# Nanobody edits at a mixed hydrophobic and basic site on RQC P-site tRNA stabilizing factor

This site asks a binder to cover hydrophobic side chains while accommodating the arginines, lysines and exposed loop backbone beside them. Burying the first is favorable, but burying the others without hydrogen-bond partners is costly. The target is the RQC P-site tRNA stabilizing factor from the Terrabacteria group, and the binder is a nanobody.

Target sequence: MRVDKFLKVSRLIKRRTVANDAADAGRISVNGRVVKASYDVKIGDVIEIAFGGKTVQARVLSLDESPRKENAGEMYELL

Starting nanobody: QWQLVESGGGLVQAGGSLRLSCTASGFAYPVDIFGWYRQTAGNEREWVAFIFDGGVPIYADSVKGRFTISRDNAKNTVYLQMNSLKPEDTAVYYCAADYLSLRGDALYWGQGTPVTVSS

Computed backbone of the complex, before any changes:
């Protein structure tokens, strides 16, 4: 699953275009490396979102492409 | 010209509640991420909570279960409901705004609203 899609379906970022723009701006890292929006996310990857001088870290727990809204937050674990 | 205008700070006794508000105006686009930070004398600003444009909240461990961040996108406004306040929550609270499409990590900051929690 592309990282921009993961961010959208997990509801970390509401719009896929915003997630894509964030990756283009260098705000998205996986396992310590800045990635493109097309990066293929794996279970166990640590996604880092940079904002406000802080990095929010989320470990990928599942790659469900159509999660229910109430379960989308279960796709990751905030670290 | 853009503004972040905070309100709701004040003096409250331990165990009490306050609700902070911050309205963003004069920005070209809706804010992607709102946040709250706080600062005590002699210390760096400490992150308190963020809320993504989709409404996903993220909290510092020290405030989980006591503070609730929310946003009203139609009003471009973020709120911080602070319950079960402790003296260690005493600080100047700052509203912050960020855009994920911008390179760099500089936040847009409000001017701060002081909160004092007495024992």
């Amino acid at each position: 699953m592309r990282v921009d899609k993961f961010l959208k379906v997990s509801r970390l970022i509401k719009r896929r275009t915003v997630a894509n723009d964030a990756a283009d701006a260098g705000r998205i890292s996986v396992n310590g490396r800045v990635v493109k929006a097309s990066y293929d996310v794996k279970i166990g990857d640590v996604i880092e979102i940079a904002f406000g001088g802080k990095t929010v870290q989320a470990r990928v727990l599942s790659l469900d492409e159509s999660p229910r809204k109430e379960n989308a937050g279960e796709m990751y674990e905030l670290l | 010209q853009w503004q972040l205008v905070e309100s709701g700070g004040g003096l409250v006794q331990a165990g009490g509640s306050l609700r902070l508000s911050c309205t963003a105006s004069g920005f070209a686009y809706p804010v992607d991420i709102f946040g709250w930070y706080r600062q005590t004398a002699g210390n760096e600003r400490e992150w308190v909570a963020f809320i993504f444009d989709g409404g996903v909240p993220i909290y510092a461990d020290s405030v989980k279960g006591r503070f609730t961040i929310s946003r009203d996108n139609a009003k471009n406004t973020v709120y911080l409901q602070m319950n079960s306040l402790k003296p260690e929550d005493t600080a100047v609270y700052y509203c912050a705004a960020d855009y994920l499409s911008l390179r760099g990590d500089a936040l847009y900051w409000g001017q701060g609203t002081p909160v004092t929690v007495s024992s």

Structures and effects alike come from a prediction model's assessment of the interface, with nothing measured in a laboratory. Numbering runs sequentially along each chain, without an antibody scheme. Each mutant is built from and compared with the current lead, initially the starting nanobody.

## Leu100 to Tyr and Ser101 to Arg

In CDR3, Leu100 rests against target Ile13, Val18 and Ala22, while Ser101 grazes target Asp21 and Ala25. With tyrosine and arginine in their places, predicted binding is essentially unchanged, and the edits are not kept. Both new residues reach the same partners as before, so their extra bulk appears to add little.

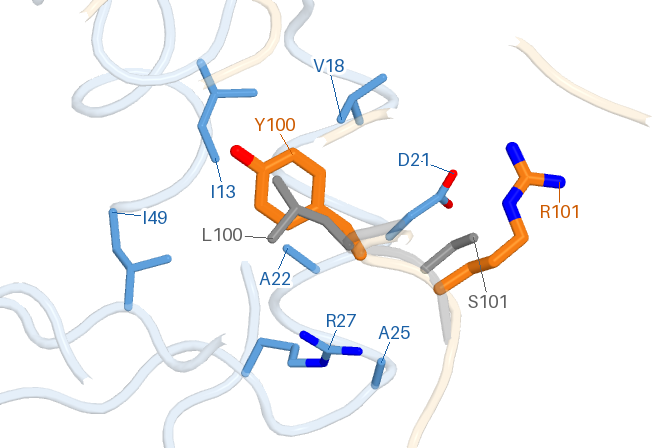
Leu100 to Tyr and Ser101 to Arg near target Ile13, Val18, Asp21, Ala22 and Ala25, with old side chains gray, new ones orange and target residues blue. In every panel, a dashed line is a polar contact in that particular model; the description keeps to bonds found in a majority of the models.

## Phe52 to Val and Ser101 to Asp

Phe52 in CDR2 covers a hydrophobic cluster of target Leu12, Ile13, Ile49 and Phe51, whereas Ser101 lies loosely beside target Asp21 and Ala25. The predicted effect of replacing them is negative. No reliable pose emerges, but valine may underfill the cluster, and aspartate may be repelled by target Asp21.

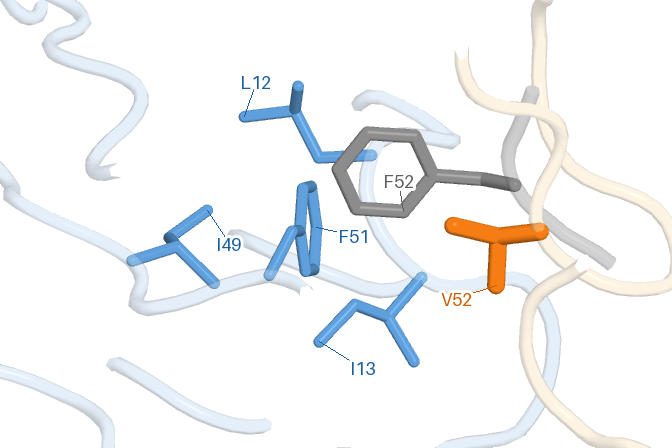
Phe52 to Val among target Leu12, Ile13, Ile49 and Phe51.

## Phe52 to Glu and Gly54 to Lys

This mutant puts charges at Phe52, over the same cluster, and at Gly54, which brushes target Lys14. The predicted loss is large, and the complex cannot be modelled with confidence. A carboxylate among hydrophobic groups is a likely cause, although the new lysine could also repel target Lys14.

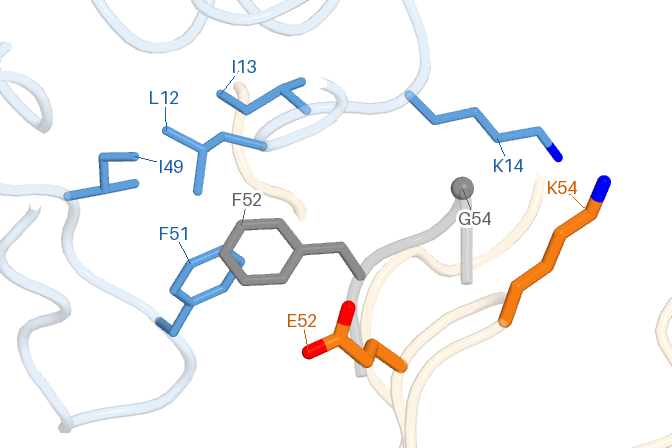
Phe52 to Glu and Gly54 to Lys with target Leu12, Ile13, Lys14, Ile49 and Phe51.

## Asp53 to Phe and Leu107 to Gln

Asp53 in CDR2 lies against target Lys14 and hydrogen-bonds to its backbone, while Leu107 in CDR3 contacts target Gly52. Predicted binding is weaker for this mutant. Both replacements keep the packing, but phenylalanine cannot make the hydrogen bond, which probably contributes to the loss.

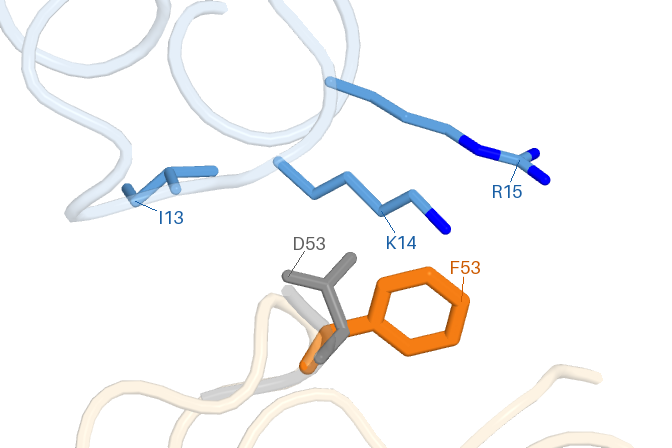
Asp53 to Phe beside target Ile13, Lys14 and Arg15.

## Val56 to Leu and Gly104 to Asp

The binder's Val56, in CDR2, sits on target Leu12, and the backbone of Gly104 in CDR3 hydrogen-bonds to target Arg27. The predicted effect is neutral, so the current lead stays. Leu56 only skims target Leu12, Tyr76 and Leu78, and Asp104 retains the backbone bond. Phe52 gains target Val56 as Ile58 loses target Leu78, shifts that may cancel.

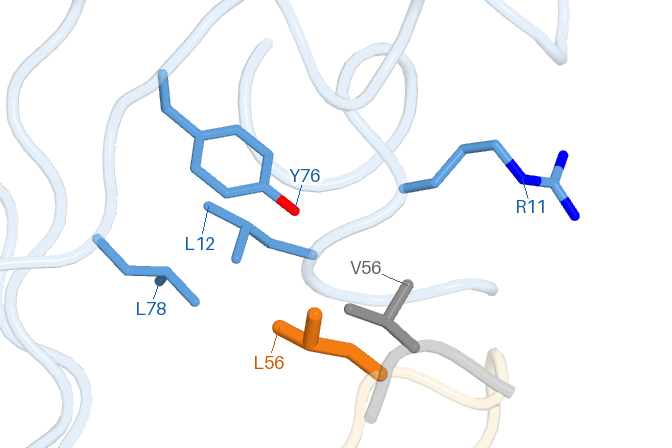
Val56 to Leu near target Arg11, Leu12, Tyr76 and Leu78.

## Ile33 to Val, Asp105 to Ser and Leu107 to Gln

Ile33 in CDR1 meets target Phe51, while Asp105 and Leu107 in CDR3 meet target Gly53 and Gly52, respectively. Predicted binding holds about level, and the edits are dropped. Val33 and Gln107 keep their partners, Ser105 has no steady one, and Leu100 gains packing and a backbone bond with target Arg27. The tolerance of Gln107 here suggests that Asp53 to Phe drove the earlier loss.

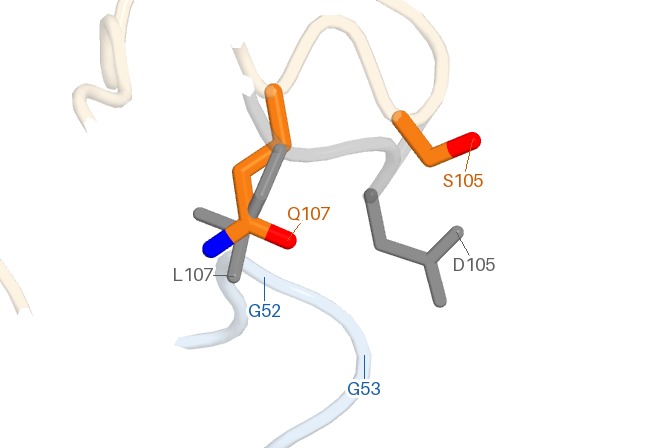
Leu107 to Gln and Asp105 to Ser beside target Gly52 and Gly53.

## Phe50 to Leu and Leu100 to Trp

Phe50 in CDR2 contacts target Phe51 and Lys54, and Leu100 covers target Ile13, Val18 and Ala22. The pair of edits brings a predicted gain, and this mutant becomes the current lead.

Trp100 keeps the leucine's partners and extends to target Arg27 and Ile49, while Gly104 forms backbone-to-backbone hydrogen bonds with target Gly52 and Gly53. Leu50 gives up target Lys54, and Ile33, Ile58 and Arg103 also lose packing. The broad indole, reaching farther than tyrosine does, plausibly outweighs these losses, though the two edits are not separated.

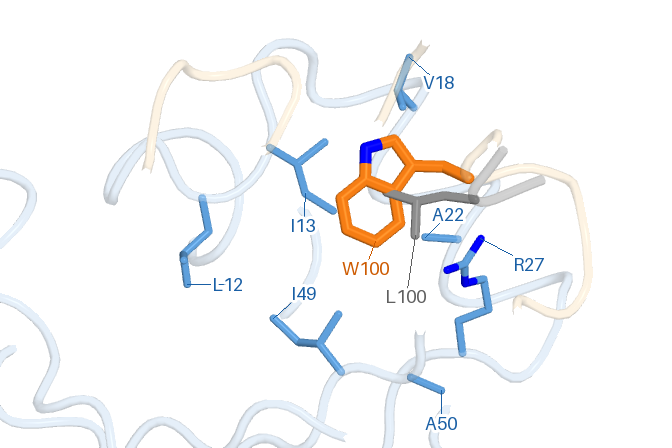
Leu100 to Trp among target Ile13, Val18, Ala22, Arg27 and Ile49.

## Asp53 to Glu, Trp100 to Gly and Leu102 to Glu

Asp53 touches target Lys14, Trp100 spans the patch around target Ile13 and Ala22, and the Leu102 backbone bonds to target Arg27. Predicted binding becomes much weaker, with no trustworthy pose. Removing the indole probably leaves that patch uncovered and loosens CDR3, but the glutamates may contribute too.

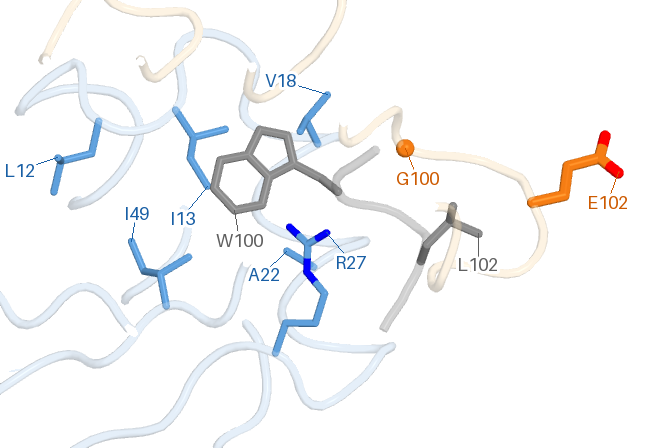
Trp100 to Gly and Leu102 to Glu with target Ile13, Val18, Ala22, Arg27 and Ile49.

## Tyr99 to Phe and Leu102 to Glu

Tyr99 and Leu102, both in CDR3, hydrogen-bond to target Arg27 through their backbones. The prediction shows no appreciable change, and the current lead is retained. Both bonds persist, presumably because they need no particular side chain, and Ile58 regains target Leu78. Glu102 therefore seems an unlikely cause of the preceding loss.

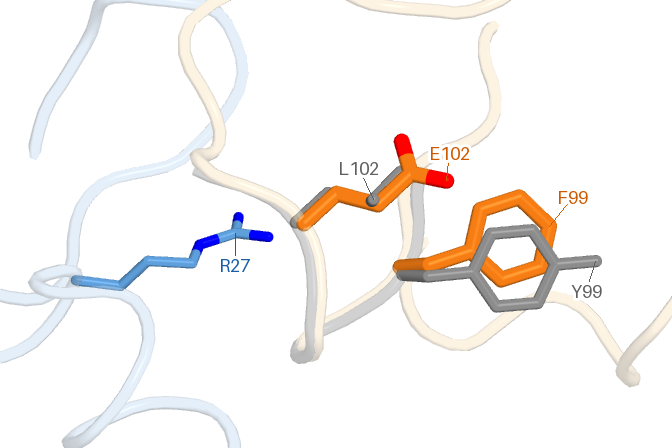
Leu102 to Glu and Tyr99 to Phe around target Arg27.

## Ile33 to Glu and Asp53 to Arg

In the current lead, Ile33 makes only glancing contact with target Arg27, and Asp53 rests on target Lys14. The predicted effect is strongly negative. Without a dependable pose the cause is uncertain: arginine may be repelled by target Lys14 and Arg15, and glutamate may be poorly solvated near target Phe51.

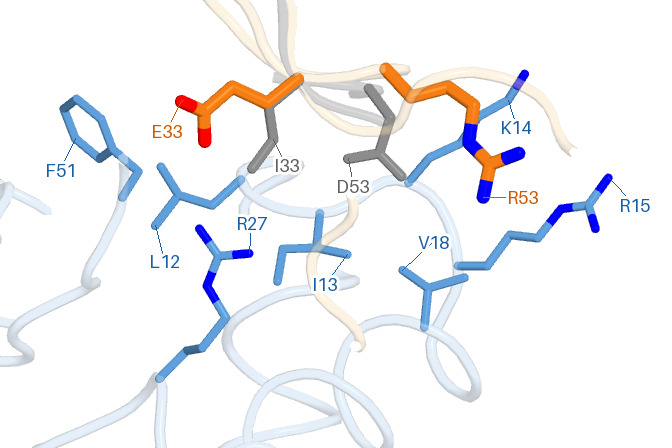
Asp53 to Arg and Ile33 to Glu, laid onto the earlier design's pose, near target Lys14, Arg15, Arg27 and Phe51.

## Ile58 to Leu, Asp98 to Thr and Arg103 to Lys

Ile58 in CDR2 contacts target Val56. In CDR3, Asp98 forms a salt bridge with target Arg27, and Arg103 grazes target Ala25 and Arg27. Together the edits give a predicted loss. Leu58 adds target Leu78 and Lys103 settles on target Ala25, but Thr98 holds no steady contact, Trp100 leaves target Arg27, and Gly104 loses its bond to target Gly53. The missing salt bridge is a likely cause.

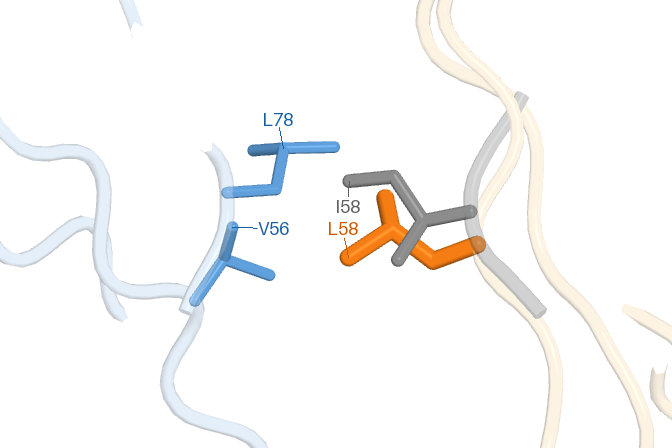
Ile58 to Leu beside target Val56 and Leu78.

## Val56 to Met and Arg103 to Ile

Binder Val56 lies on target Leu12, while Arg103 sits at the edge of target Ala25 and Arg27. The mutant has weaker predicted binding. Met56 extends to target Tyr76 and Leu78, and Ile103 packs against target Ala25. However, Gly104 loses its bonds to target Gly52 and Gly53, suggesting that added packing at the rim does not repay a shift in CDR3.

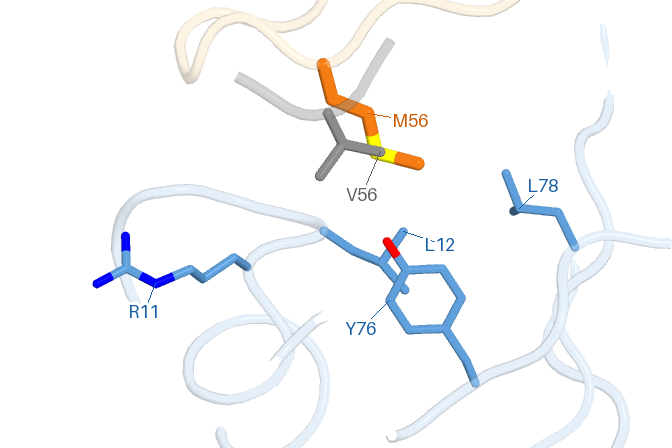
Val56 to Met with target Arg11, Leu12, Tyr76 and Leu78.

## Val56 to Gly and Leu107 to His

These edits alter the contacts of binder Val56 with target Leu12 and of Leu107 with target Gly52. A large predicted loss follows, and the binder's placement is uncertain. Glycine removes the side chain facing target Leu12 and may make CDR2 too flexible, while histidine's rigid ring may fit less readily than leucine or glutamine.

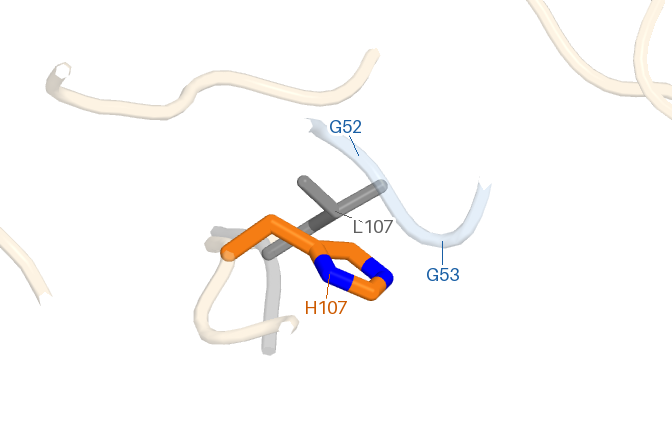
Leu107 to His next to target Gly52 and Gly53.

## Val56 to Tyr and Leu102 to Trp

Aromatic rings replace binder Val56, on target Leu12, and Leu102, whose backbone bonds to target Arg27. Predicted binding is far weaker, and no convincing complex forms in the model. Tyrosine may crowd the space around target Leu12, although a penalty from the bulky tryptophan cannot be excluded.

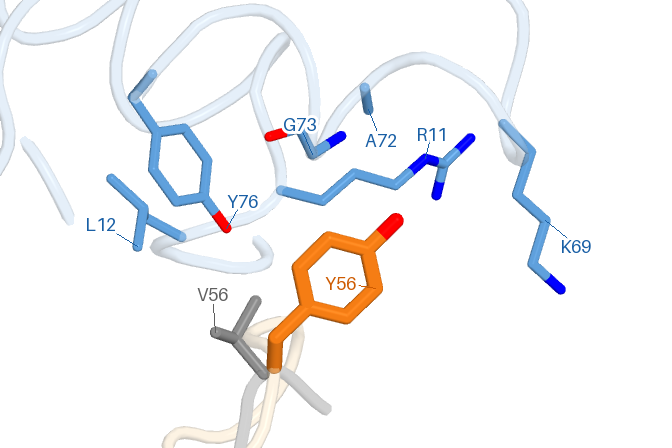
Val56 to Tyr, laid onto the earlier design's pose, near target Arg11, Leu12, Lys69, Ala72 and Tyr76.

## Ile33 to Val and Gly104 to Asn

Ile33 lightly touches target Arg27, and Gly104 pairs its backbone with those of target Gly52 and Gly53. The predicted effect is positive, making this mutant the current lead.

Val33 meets target Phe51, and the Asn104 backbone bonds to target Arg27. Framework Tyr37 gains packing and a hydrogen bond with target Phe51, and Asp32 reaches target Val18. Meanwhile Tyr99 and Leu102 release target Arg27, and Trp100 leaves target Ile49. Since Val33 also occurs in a neutral mutant, Asn104 is the likelier contributor, though neither edit is tested alone.

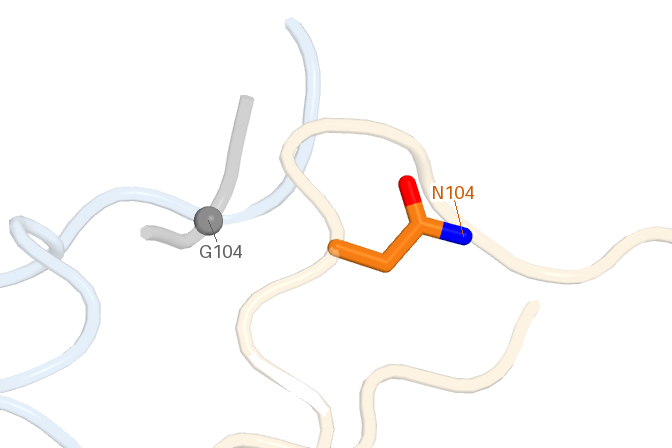
Gly104 to Asn, with the old binder laid onto the new pose and no target residue close enough to draw.

## Asp98 to Leu and Leu107 to Met

Asp98 pairs with the charge of target Arg27 and touches target Phe51, while Leu107 lies against target Phe51 and Gly52. The result is a large predicted loss. Leu98 keeps the packing but cannot form the salt bridge, Met107 retains only target Gly52, and Tyr37 disengages from target Phe51. As with Thr98, losing the carboxylate is the most plausible explanation.

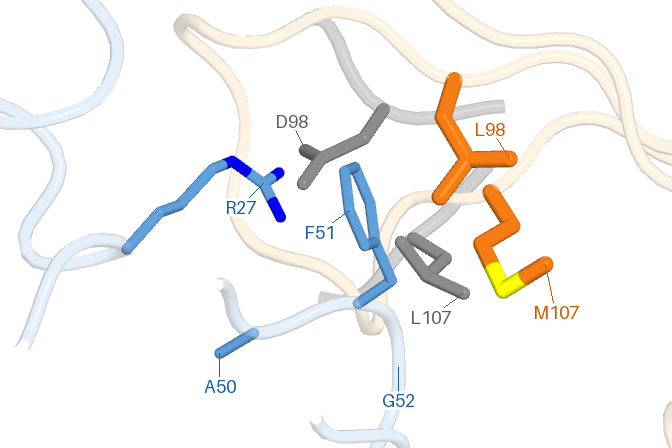
Asp98 to Leu and Leu107 to Met near target Arg27, Ala50, Phe51 and Gly52.

## Val33 to Ile, Leu50 to Phe and Tyr99 to Trp

Val33 contacts target Phe51, Leu50 contacts target Phe51 and Val56, and Tyr99 now has no steady partner. Predicted binding is stronger, and all three edits pass into the current lead.

Ile33 stays on target Phe51, Phe50 spans target Phe51, Gly52 and Lys54, and the Trp99 backbone bonds to target Arg27. Tyr37 and Asp98 both hydrogen-bond to the backbone of target Gly52. The restored ring at position 50 may seat this target loop better, and Trp99 may help shape CDR3, but their shares are unresolved.

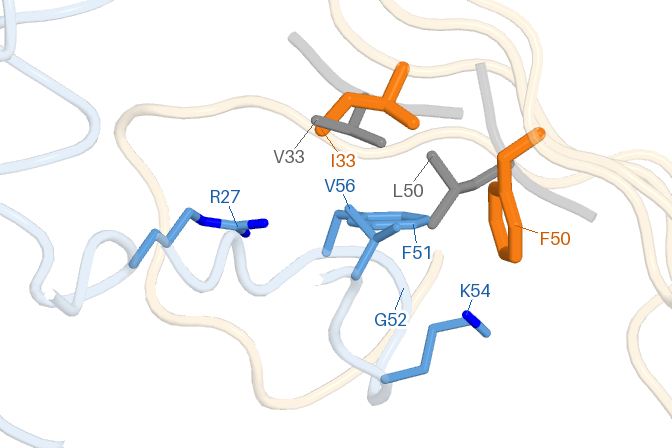
Leu50 to Phe and Val33 to Ile with target Arg27, Phe51, Gly52, Lys54 and Val56.

## Trp100 to Leu and Asn104 to Ser

Trp100 now covers target Ile13, Val18, Ala22, Arg27, Ile49 and Phe51. Asn104 lies against target Arg27, Ala50 and Phe51 and hydrogen-bonds to the backbone of target Gly52 and Gly53. Shrinking both has a strongly negative predicted effect. Leu100 reaches only target Ile13, Val18 and Ala22, and Ser104 makes just a backbone bond to target Arg27. The shorter side chains apparently cannot bridge the target's helix, strand and glycine loop, and the current lead stands.

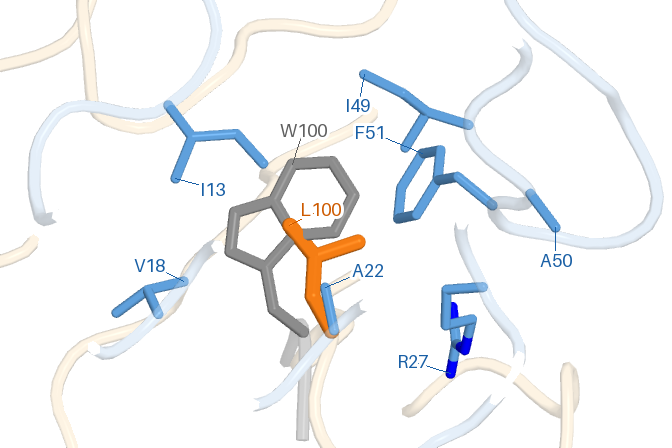
Trp100 to Leu among target Ile13, Val18, Ala22, Arg27, Ile49 and Phe51.

## The resulting design and the site's preferences

The best design overall comes from the mutant with Val33 to Ile, Leu50 to Phe and Tyr99 to Trp. Because positions 33 and 50 return to their original residues, its net edits are Tyr99 to Trp, Leu100 to Trp and Gly104 to Asn. Its predicted binding is much stronger than that of the start, and its interface is modelled with confidence.

Final sequence: QWQLVESGGGLVQAGGSLRLSCTASGFAYPVDIFGWYRQTAGNEREWVAFIFDGGVPIYADSVKGRFTISRDNAKNTVYLQMNSLKPEDTAVYYCAADWWSLRNDALYWGQGTPVTVSS

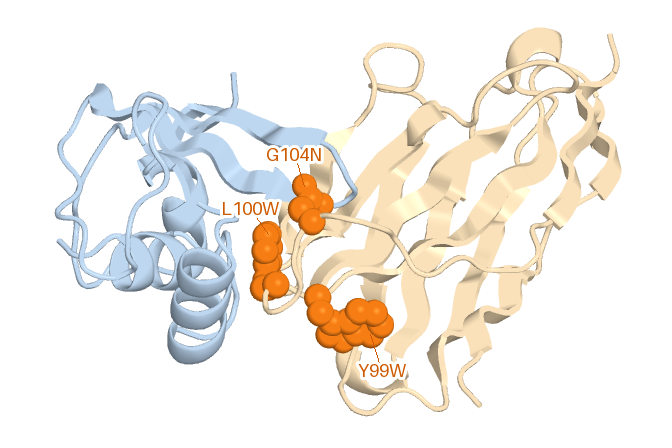
The whole final complex, with the target pale blue, the binder pale orange and side chains that differ from the start as orange spheres.

The predictions favor an aromatic core supported by specific polar partners. In the binder, Trp100 covers the patch running from target Val18 and Ala22 to Ile49 and Phe51, Phe52 covers the cluster around target Leu12, and Phe50 lies along target Phe51 to Lys54. Asp98 supplies a carboxylate for target Arg27, Asp53 a short acidic group for the backbone of target Lys14, and Asn104 an amide for the backbone of target Gly52 and Gly53. Binder positions 33 and 56 appear to suit modest aliphatic residues, while 99 and 102 bond through their backbones and allow some variation.

The predictions disfavor mutants that shrink Phe52 or Trp100, put charge at position 33 or 52, or replace Asp53 or Asp98, as well as those with glycine, methionine or tyrosine at binder position 56. Because the edits come in groups, each preference is an inference. Together they favor keeping the hydrophobic core filled and its polar neighbors paired over adding contacts at the rim.